The target is a DUF600 domain-containing protein from Pseudomonadota.

Target sequence: MTPEIEALYPEIGQELLNALPSDFRQAWATAELLDDVSGTEVFYQTQQNEYFHIYDGLDDLDDLIFNLREQFKSLKQDVWSTITVWLNEEGRFSIDFGYEDVSDLGTAGARRKDWIKKNIGEHAKINYE

Starting minibinder: QEVIDISAEEAAELFREAARQLDNPDIGGIPIIVREDGKRTSLLIVKKDGKIYIFRYIPKSQQ

Structure prediction before any mutation:
Amino acid sequence: MTPEIEALYPEIGQELLNALPSDFRQAWATAELLDDVSGTEVFYQTQQNEYFHIYDGLDDLDDLIFNLREQFKSLKQDVWSTITVWLNEEGRFSIDFGYEDVSDLGTAGARRKDWIKKNIGEHAKINYE
Amino acid sequence: QEVIDISAEEAAELFREAARQLDNPDIGGIPIIVREDGKRTSLLIVKKDGKIYIFRYIPKSQQ
């Protein structure tokens, strides 16, 4: 990994943390990207085991994720199309990349449903305020 | 596709409405940012009854 990429990881983690209430237990940032298009969403779990969704106010996080992908593009032809950032209340975090085709906006909702099932759980009740 | 201008409040309501369709296999209300020539455009992609709608709004963070 280059120094530019390695520097972006903690910045992304910090921006995810900045979006969360103080009582969060764990959180996920999930994004799908094309060359000039990105869509970033956040889900978080509270200490009361409730799940919430954030879609607005994420401009800075989205910009960091987009810039991260631009750094990967400068190094390789095969660049990821999806990212999942996980963060917990202890400050542990992980980043997972995916490579599936996300160009069909008509199936984006189905992909989000599959992502929720895989990462949060099929039966999680998410409050979309 | 036709792009429809809406307010941030309308976008929030459209997103909540799409989320209420829990028994629908196609979950709508996907926020995206399109970048062109350094300009960012915020869109909300909603799928309803098999049709895709594209709404444009100005996020509250930019108002």

Every structure and binding outcome here comes from prediction, and nothing was measured.

Design 1 changed the binder's G to A at position 29, in the first strand, where the backbone hydrogen-bonded to the target's R112. Predicted affinity rose, and this became the working design. A29 kept that bond, while the binder's D23 gained a salt bridge to target K113 and its K47 lost a hydrogen bond to target G106. Alanine is less flexible than glycine and may have steadied the strand.

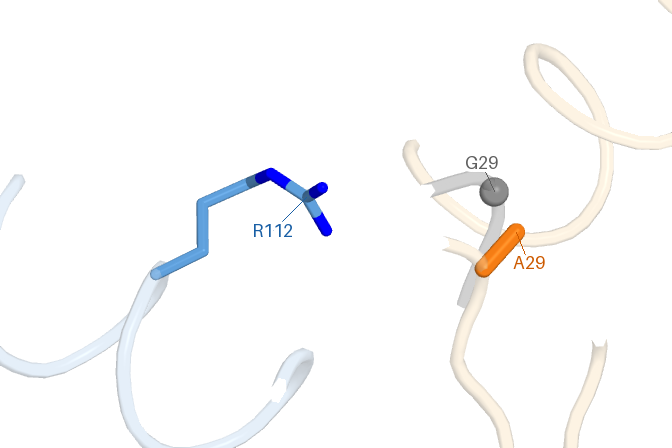
G to A at position 29 beside R112, with the old side chain gray, the new one orange and target residues blue. In every panel, a dashed line is a polar contact in that particular model; only those that persist from model to model count as bonds in the text.

Design 2 changed A to G at position 11, a helix residue that only grazed the target's Y55. Predicted affinity fell, so alanine stayed. Glycine grazed Y55 too, but the binder lost its D23 salt bridge and A29 hydrogen bond while gaining hydrogen bonds elsewhere. Glycine tends to loosen helices, which may have shifted the fit.

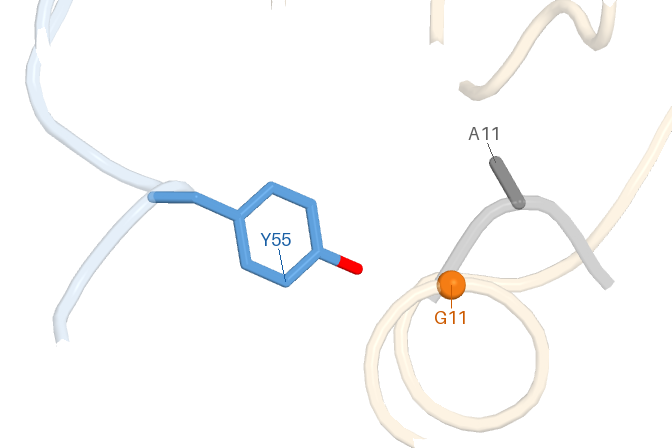
A to G at position 11, with target Y55.

Design 3 combined P to G at position 59 with K to Q at position 60, loop residues that both brushed the target's D56. The pair lowered predicted affinity and was dropped. G59 made no lasting contact, Q60 brushed target D56 and G57, and the binder's S61 lost its hydrogen bond to target D59. A floppier loop or the loss of positive charge near these aspartates could be responsible.

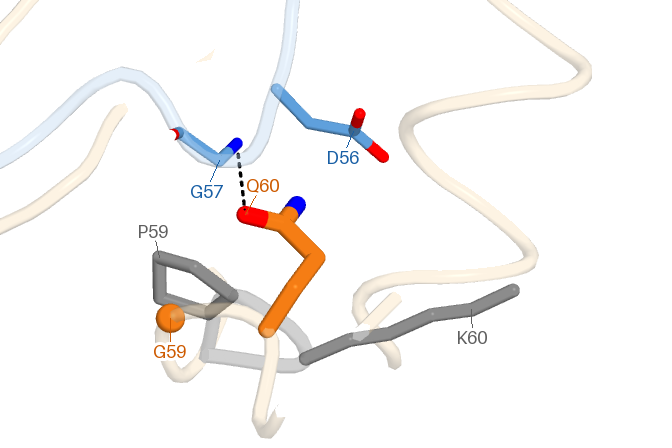
P to G at position 59 and K to Q at position 60, with target D56 and G57.

Design 4 changed K to N at position 47, in the second strand, where lysine rested against the target's G106. Predicted affinity held about level, and the working design stood. Asparagine hydrogen-bonded to the G106 backbone. Near target K113, new hydrogen bonds from the binder's backbone replaced the D23 salt bridge, so gains and losses may have balanced.

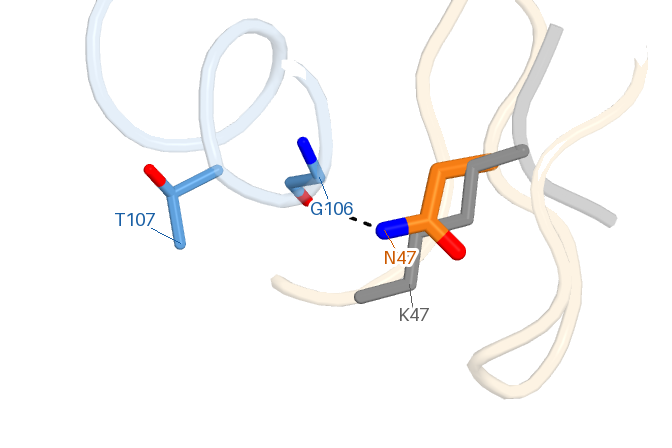
K to N at position 47, with target G106 and T107.

Design 5 paired R to Y at position 35 with I to L at position 45. In the first strand, R35 paired its backbone with the target's D36, hydrogen-bonded to S38, formed salt bridges with D62 and D63, and lay against F66. In the second, I45 touched target L105. Predicted affinity fell sharply, and neither mutation was kept. The binder could not be placed reliably. A bulky tyrosine may have fitted poorly among the arginine's partners, though the leucine could have contributed.

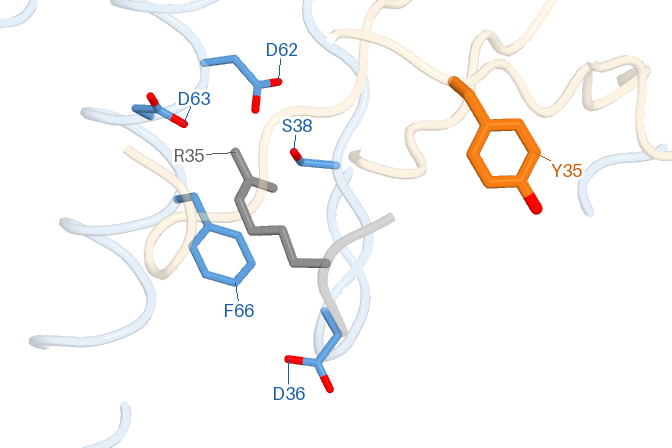
R to Y at position 35, overlaid on the earlier pose, with target D36, S38, D62, D63 and F66.

Design 6 returned to the helix alanine grazing target Y55, with A to V at position 11. A steep fall in predicted affinity followed, and alanine remained. No dependable complex emerged, and so faint a contact does not explain the loss. Branched valine suits helices less well and may have crowded the binder's own fold.

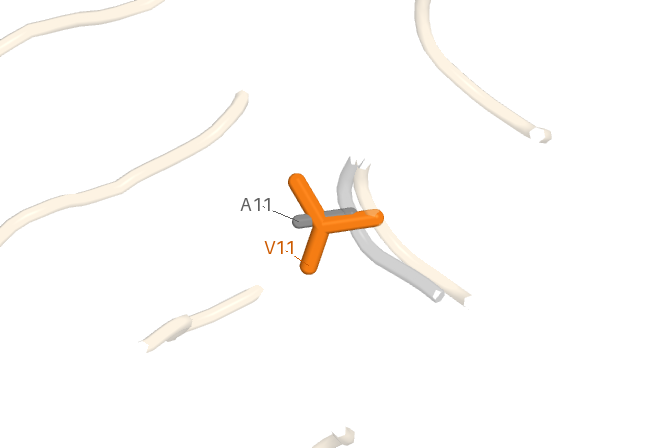
A to V at position 11, with no target residue near enough to draw.

Design 7 changed R to L at position 35 alone, replacing the side chain that reached the target's S38, D62, D63 and F66. Predicted affinity fell far below that of the working design, which stood. The binder's placement was again uncertain. Leucine could in principle lie against F66, but it cannot hydrogen-bond to the serine or aspartates, suggesting that this site needs a polar partner.

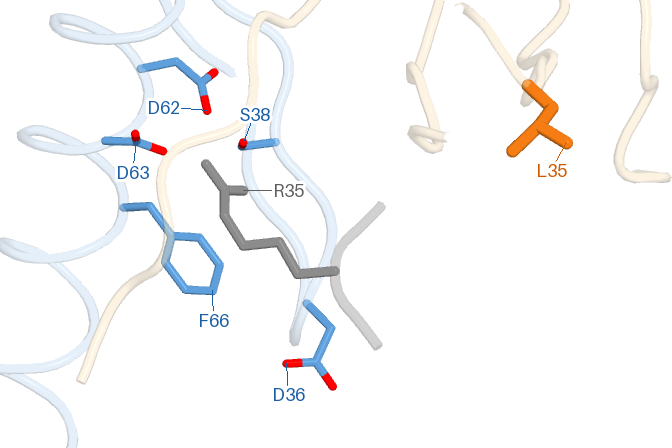
R to L at position 35, overlaid on the earlier pose, with target D36, S38, D62, D63 and F66.

Design 8 combined I to T at position 33 with I to V at position 52. I33 paired its backbone with the target's S38 and pressed against D62, while I52, in the third strand, skimmed target G106. Predicted affinity rose, and both mutations entered the working design. T33 kept the strand pairing but no longer touched D62, which gained a salt bridge from the binder's R40. V52 still skimmed G106. The smaller threonine may have cleared room for the arginine, although the mutations were not separated.

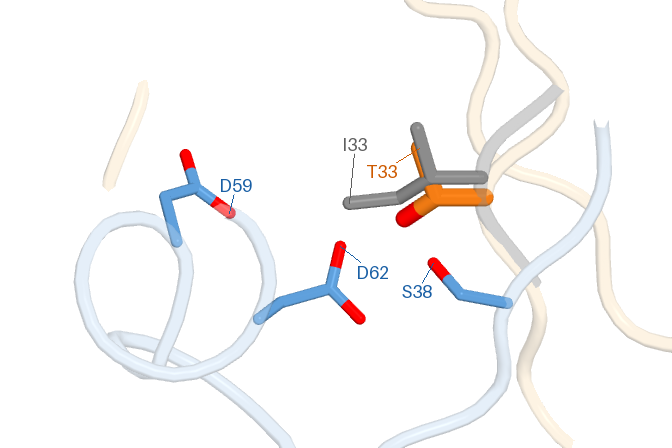
I to T at position 33, with target S38, D59 and D62.

Design 9 changed R to L at position 40, a second-strand residue that now formed salt bridges with the target's D59, D62 and D63. Predicted affinity fell heavily, and arginine was retained. The prediction gave no trustworthy arrangement of the two chains. Leucine offers these clustered acids neither charge nor hydrogen bonds, which probably accounts for the loss.

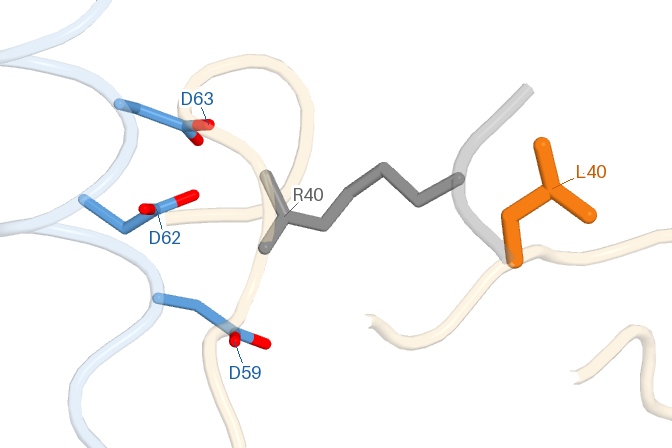
R to L at position 40, overlaid on the earlier pose, with target D59, D62 and D63.

Design 10 made T to I at position 33 and P to S at position 59. T33 had paired with the target's S38, and P59 had brushed its D56. The result was a large fall in predicted affinity, and both were discarded. Isoleucine again pressed on target D62, and the binder's R40 lost its bridge there, as the crowding explanation would suggest. However, S59 made only light contact and the binder's S61 and Q62 lost hydrogen bonds to target D56 and D59, so the loop may share responsibility.

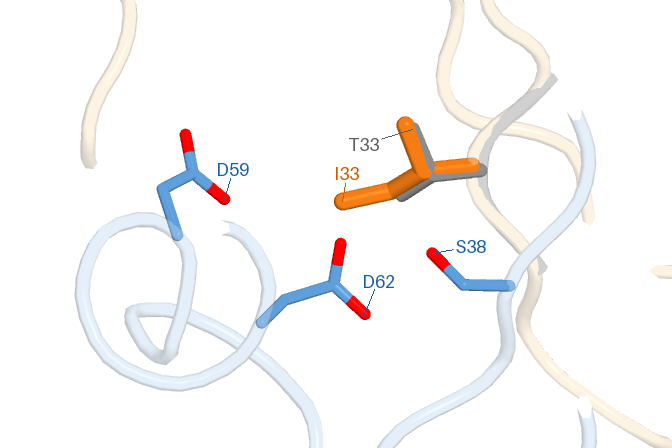
T to I at position 33, with target S38, D59 and D62.

Design 11 introduced A to M at position 11 and I to M at position 27. A11 grazed the target's Y55, and the backbone of I27, in the first strand, hydrogen-bonded to its K113. Predicted affinity fell steeply, leaving the working design in place. M11 did settle against Y55, but the binder's P31 lost contact with that ring. M27 only brushed target G109, and the backbone bonds from binder positions 24 and 27 to K113 disappeared. Either methionine may have displaced more useful contacts.

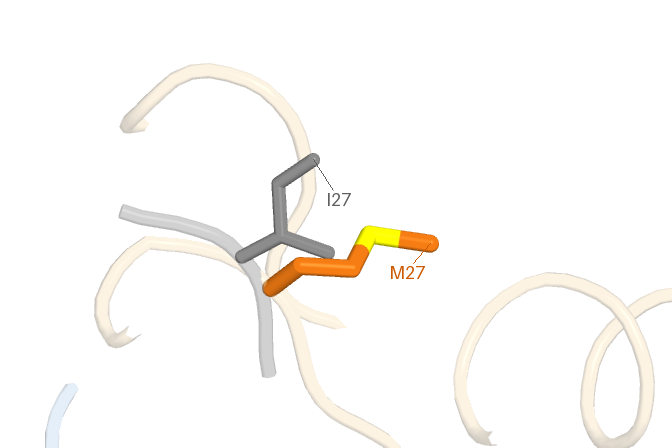
I to M at position 27, with no target residue near enough to draw.

Design 12 changed A to Y at position 29 and I to H at position 30. A29 now lay lightly against the target's G109 and R112, and I30 rested on its A108. Together they brought predicted affinity down sharply and were not kept. Y29 made a backbone hydrogen bond to R112 and H30 still met A108, but the binder's F15 lost contact with R112. The added rings may have been too bulky against this target helix.

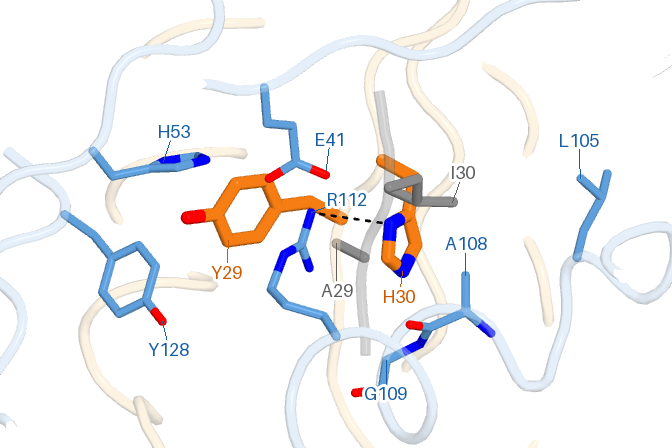
A to Y at position 29 and I to H at position 30, with target residues including A108, G109 and R112.

Design 13 changed N to D at position 24, a loop residue whose backbone hydrogen-bonded to the target's K113. Predicted affinity fell, and asparagine stayed. The backbone bond persisted and the aspartate formed no salt bridge with the lysine, so the contacts leave the fall unexplained.

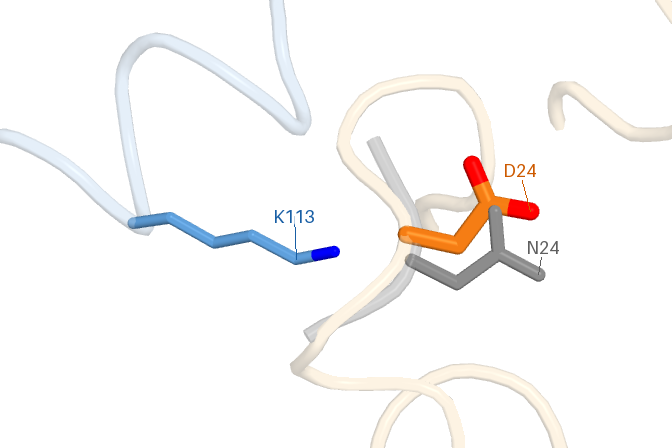
N to D at position 24, with target K113.

Design 14 carried T to E at position 33 and V to I at position 34, where the binder's strand paired with target S38 and touched V37. Predicted affinity fell a long way, and both were set aside. No convincing binding geometry was found. Glutamate would put negative charge beside the target's D62, making repulsion plausible, though an effect of the larger isoleucine cannot be excluded.

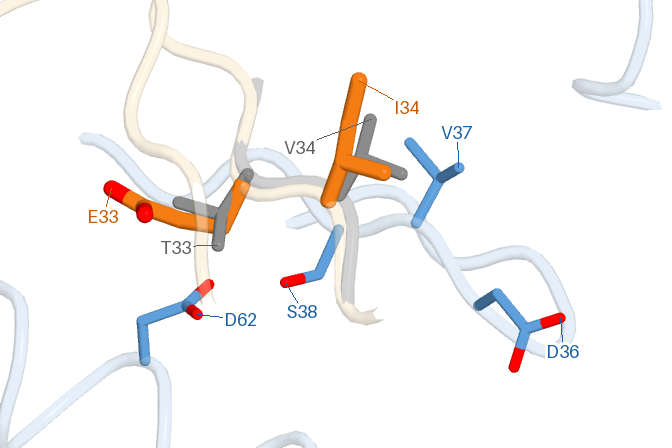
T to E at position 33 and V to I at position 34, with target D36, V37, S38 and D62.

Design 15 changed F to Q at position 15, where the helix set a ring against the target's H53, Y55, R112 and Y128. Predicted affinity was about unchanged, and the working design kept phenylalanine. Glutamine retained only Y55, but the binder's I30 gained contact with target G109 and R112, and its I32 with target G39. Closer packing by the strand may have made up for the missing ring.

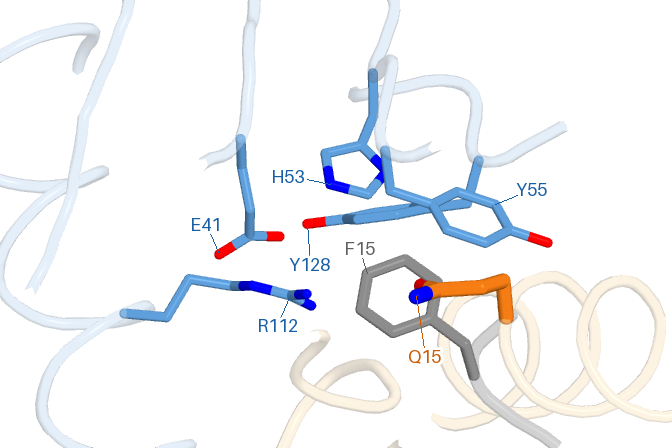
F to Q at position 15, with target E41, H53, Y55, R112 and Y128.

Design 16 combined L to E at position 22 with R to H at position 35. The loop residue L22 lay against the target's K113, while R35 engaged its D36, S38, D62, D63 and F66. Predicted affinity rose substantially, making this the working design. E22 lay against target G109 and R112 and formed a salt bridge with R112. H35 gave up the salt bridges but kept the D36 pairing, the S38 hydrogen bond and the F66 contact, and it hydrogen-bonded to D62. Glutamate complements a basic patch, and histidine may preserve polar bonds that leucine cannot, in a smaller ring than tyrosine's. Their separate shares of the gain are unknown.

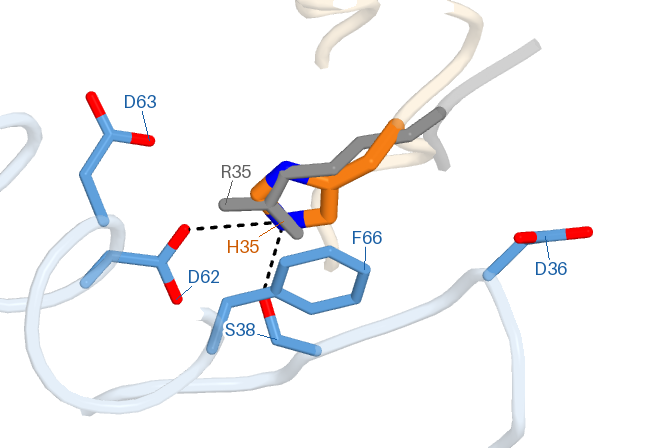
R to H at position 35, with target D36, S38, D62, D63 and F66.

Design 17 made T to Y at position 33 and I to F at position 45, residues that paired with target S38 and touched target L105, respectively. There was a marked fall in predicted affinity, and neither was adopted. F45 still met L105. Y33 hydrogen-bonded to target D59 and covered D59 and D62, while the binder's R40 lost its hold on D62. As with isoleucine, a larger residue at 33 seems to have displaced the arginine, though F45 may also have mattered.

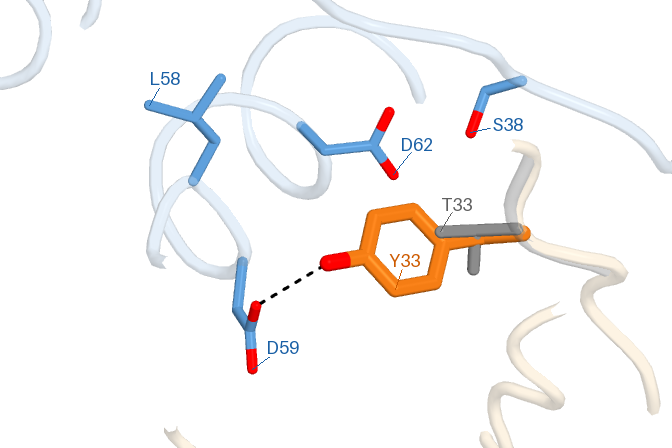
T to Y at position 33, with target S38, L58, D59 and D62.

Design 18 changed A to R at position 12, a helix residue whose backbone hydrogen-bonded to the target's Y55. Predicted affinity hardly moved, so alanine was kept. Arginine preserved that bond and added no contact, consistent with a position that binds through its backbone.

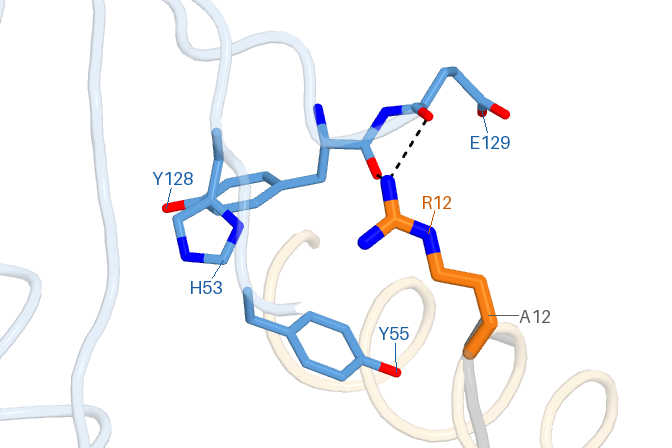
A to R at position 12, with target H53, Y55, Y128 and E129.

Design 19 paired F to N at position 15 with E to S at position 22. F15 touched the target's H53, Y55, R112 and Y128, and E22 touched G109 and bridged to R112. Predicted affinity fell, and the working design stood. N15 kept only Y55, while S22 made a backbone hydrogen bond to target K113 and no salt bridge. Since glutamine at 15 had been tolerated with similar contact changes, losing E22 is the likelier cause, although asparagine was never tried alone.

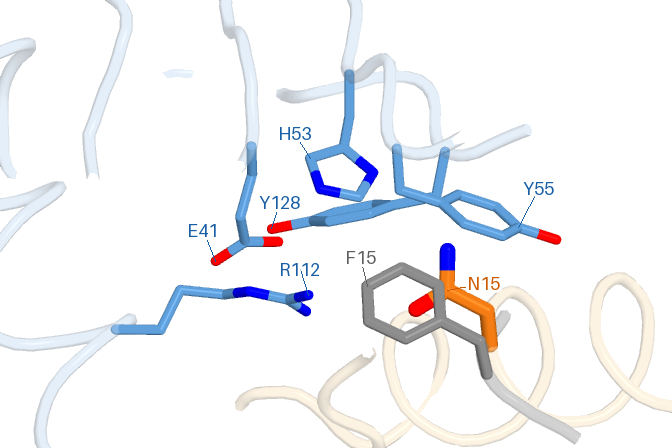
F to N at position 15, with target E41, H53, Y55, R112 and Y128.

Design 16 was the best overall, with a confidently modelled interface and predicted affinity far above the start. Its mutations were L to E at position 22, G to A at 29, I to T at 33, R to H at 35 and I to V at 52.

Final sequence: QEVIDISAEEAAELFREAARQEDNPDIGAIPITVHEDGKRTSLLIVKKDGKVYIFRYIPKSQQ

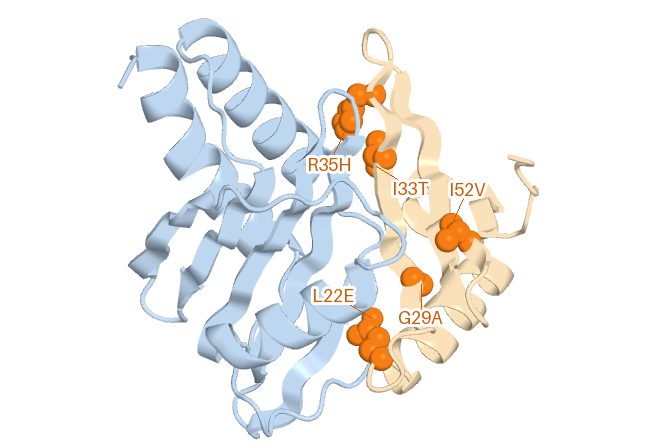
The final complex, with the target pale blue, the binder pale orange and the side chains that differ from the start as orange spheres.

The predictions favor a binder whose first strand pairs with the target's D36 and S38 through positions 35 and 33, supported by nonpolar contacts from I30, P31, I32 and I45. The target's acidic D59, D62 and D63 call for arginine at binder position 40, a compact polar residue such as threonine at 33, and a hydrogen-bonding side chain at 35, where histidine featured in the best design. Near the target's basic R112 and K113, the models favor acidic residues at binder positions 22 and 23 and alanine at 29. Position 11 did best as alanine, whereas 12, 15 and 47 each tolerated a substitution.

The predictions argue against leucine at 35 or 40, glycine or valine at 11, and aspartate at 24. With less certainty, because the mutations came in pairs, they also disfavor bulky or acidic residues at 33, rings at 29 and 30, and replacing the proline at 59.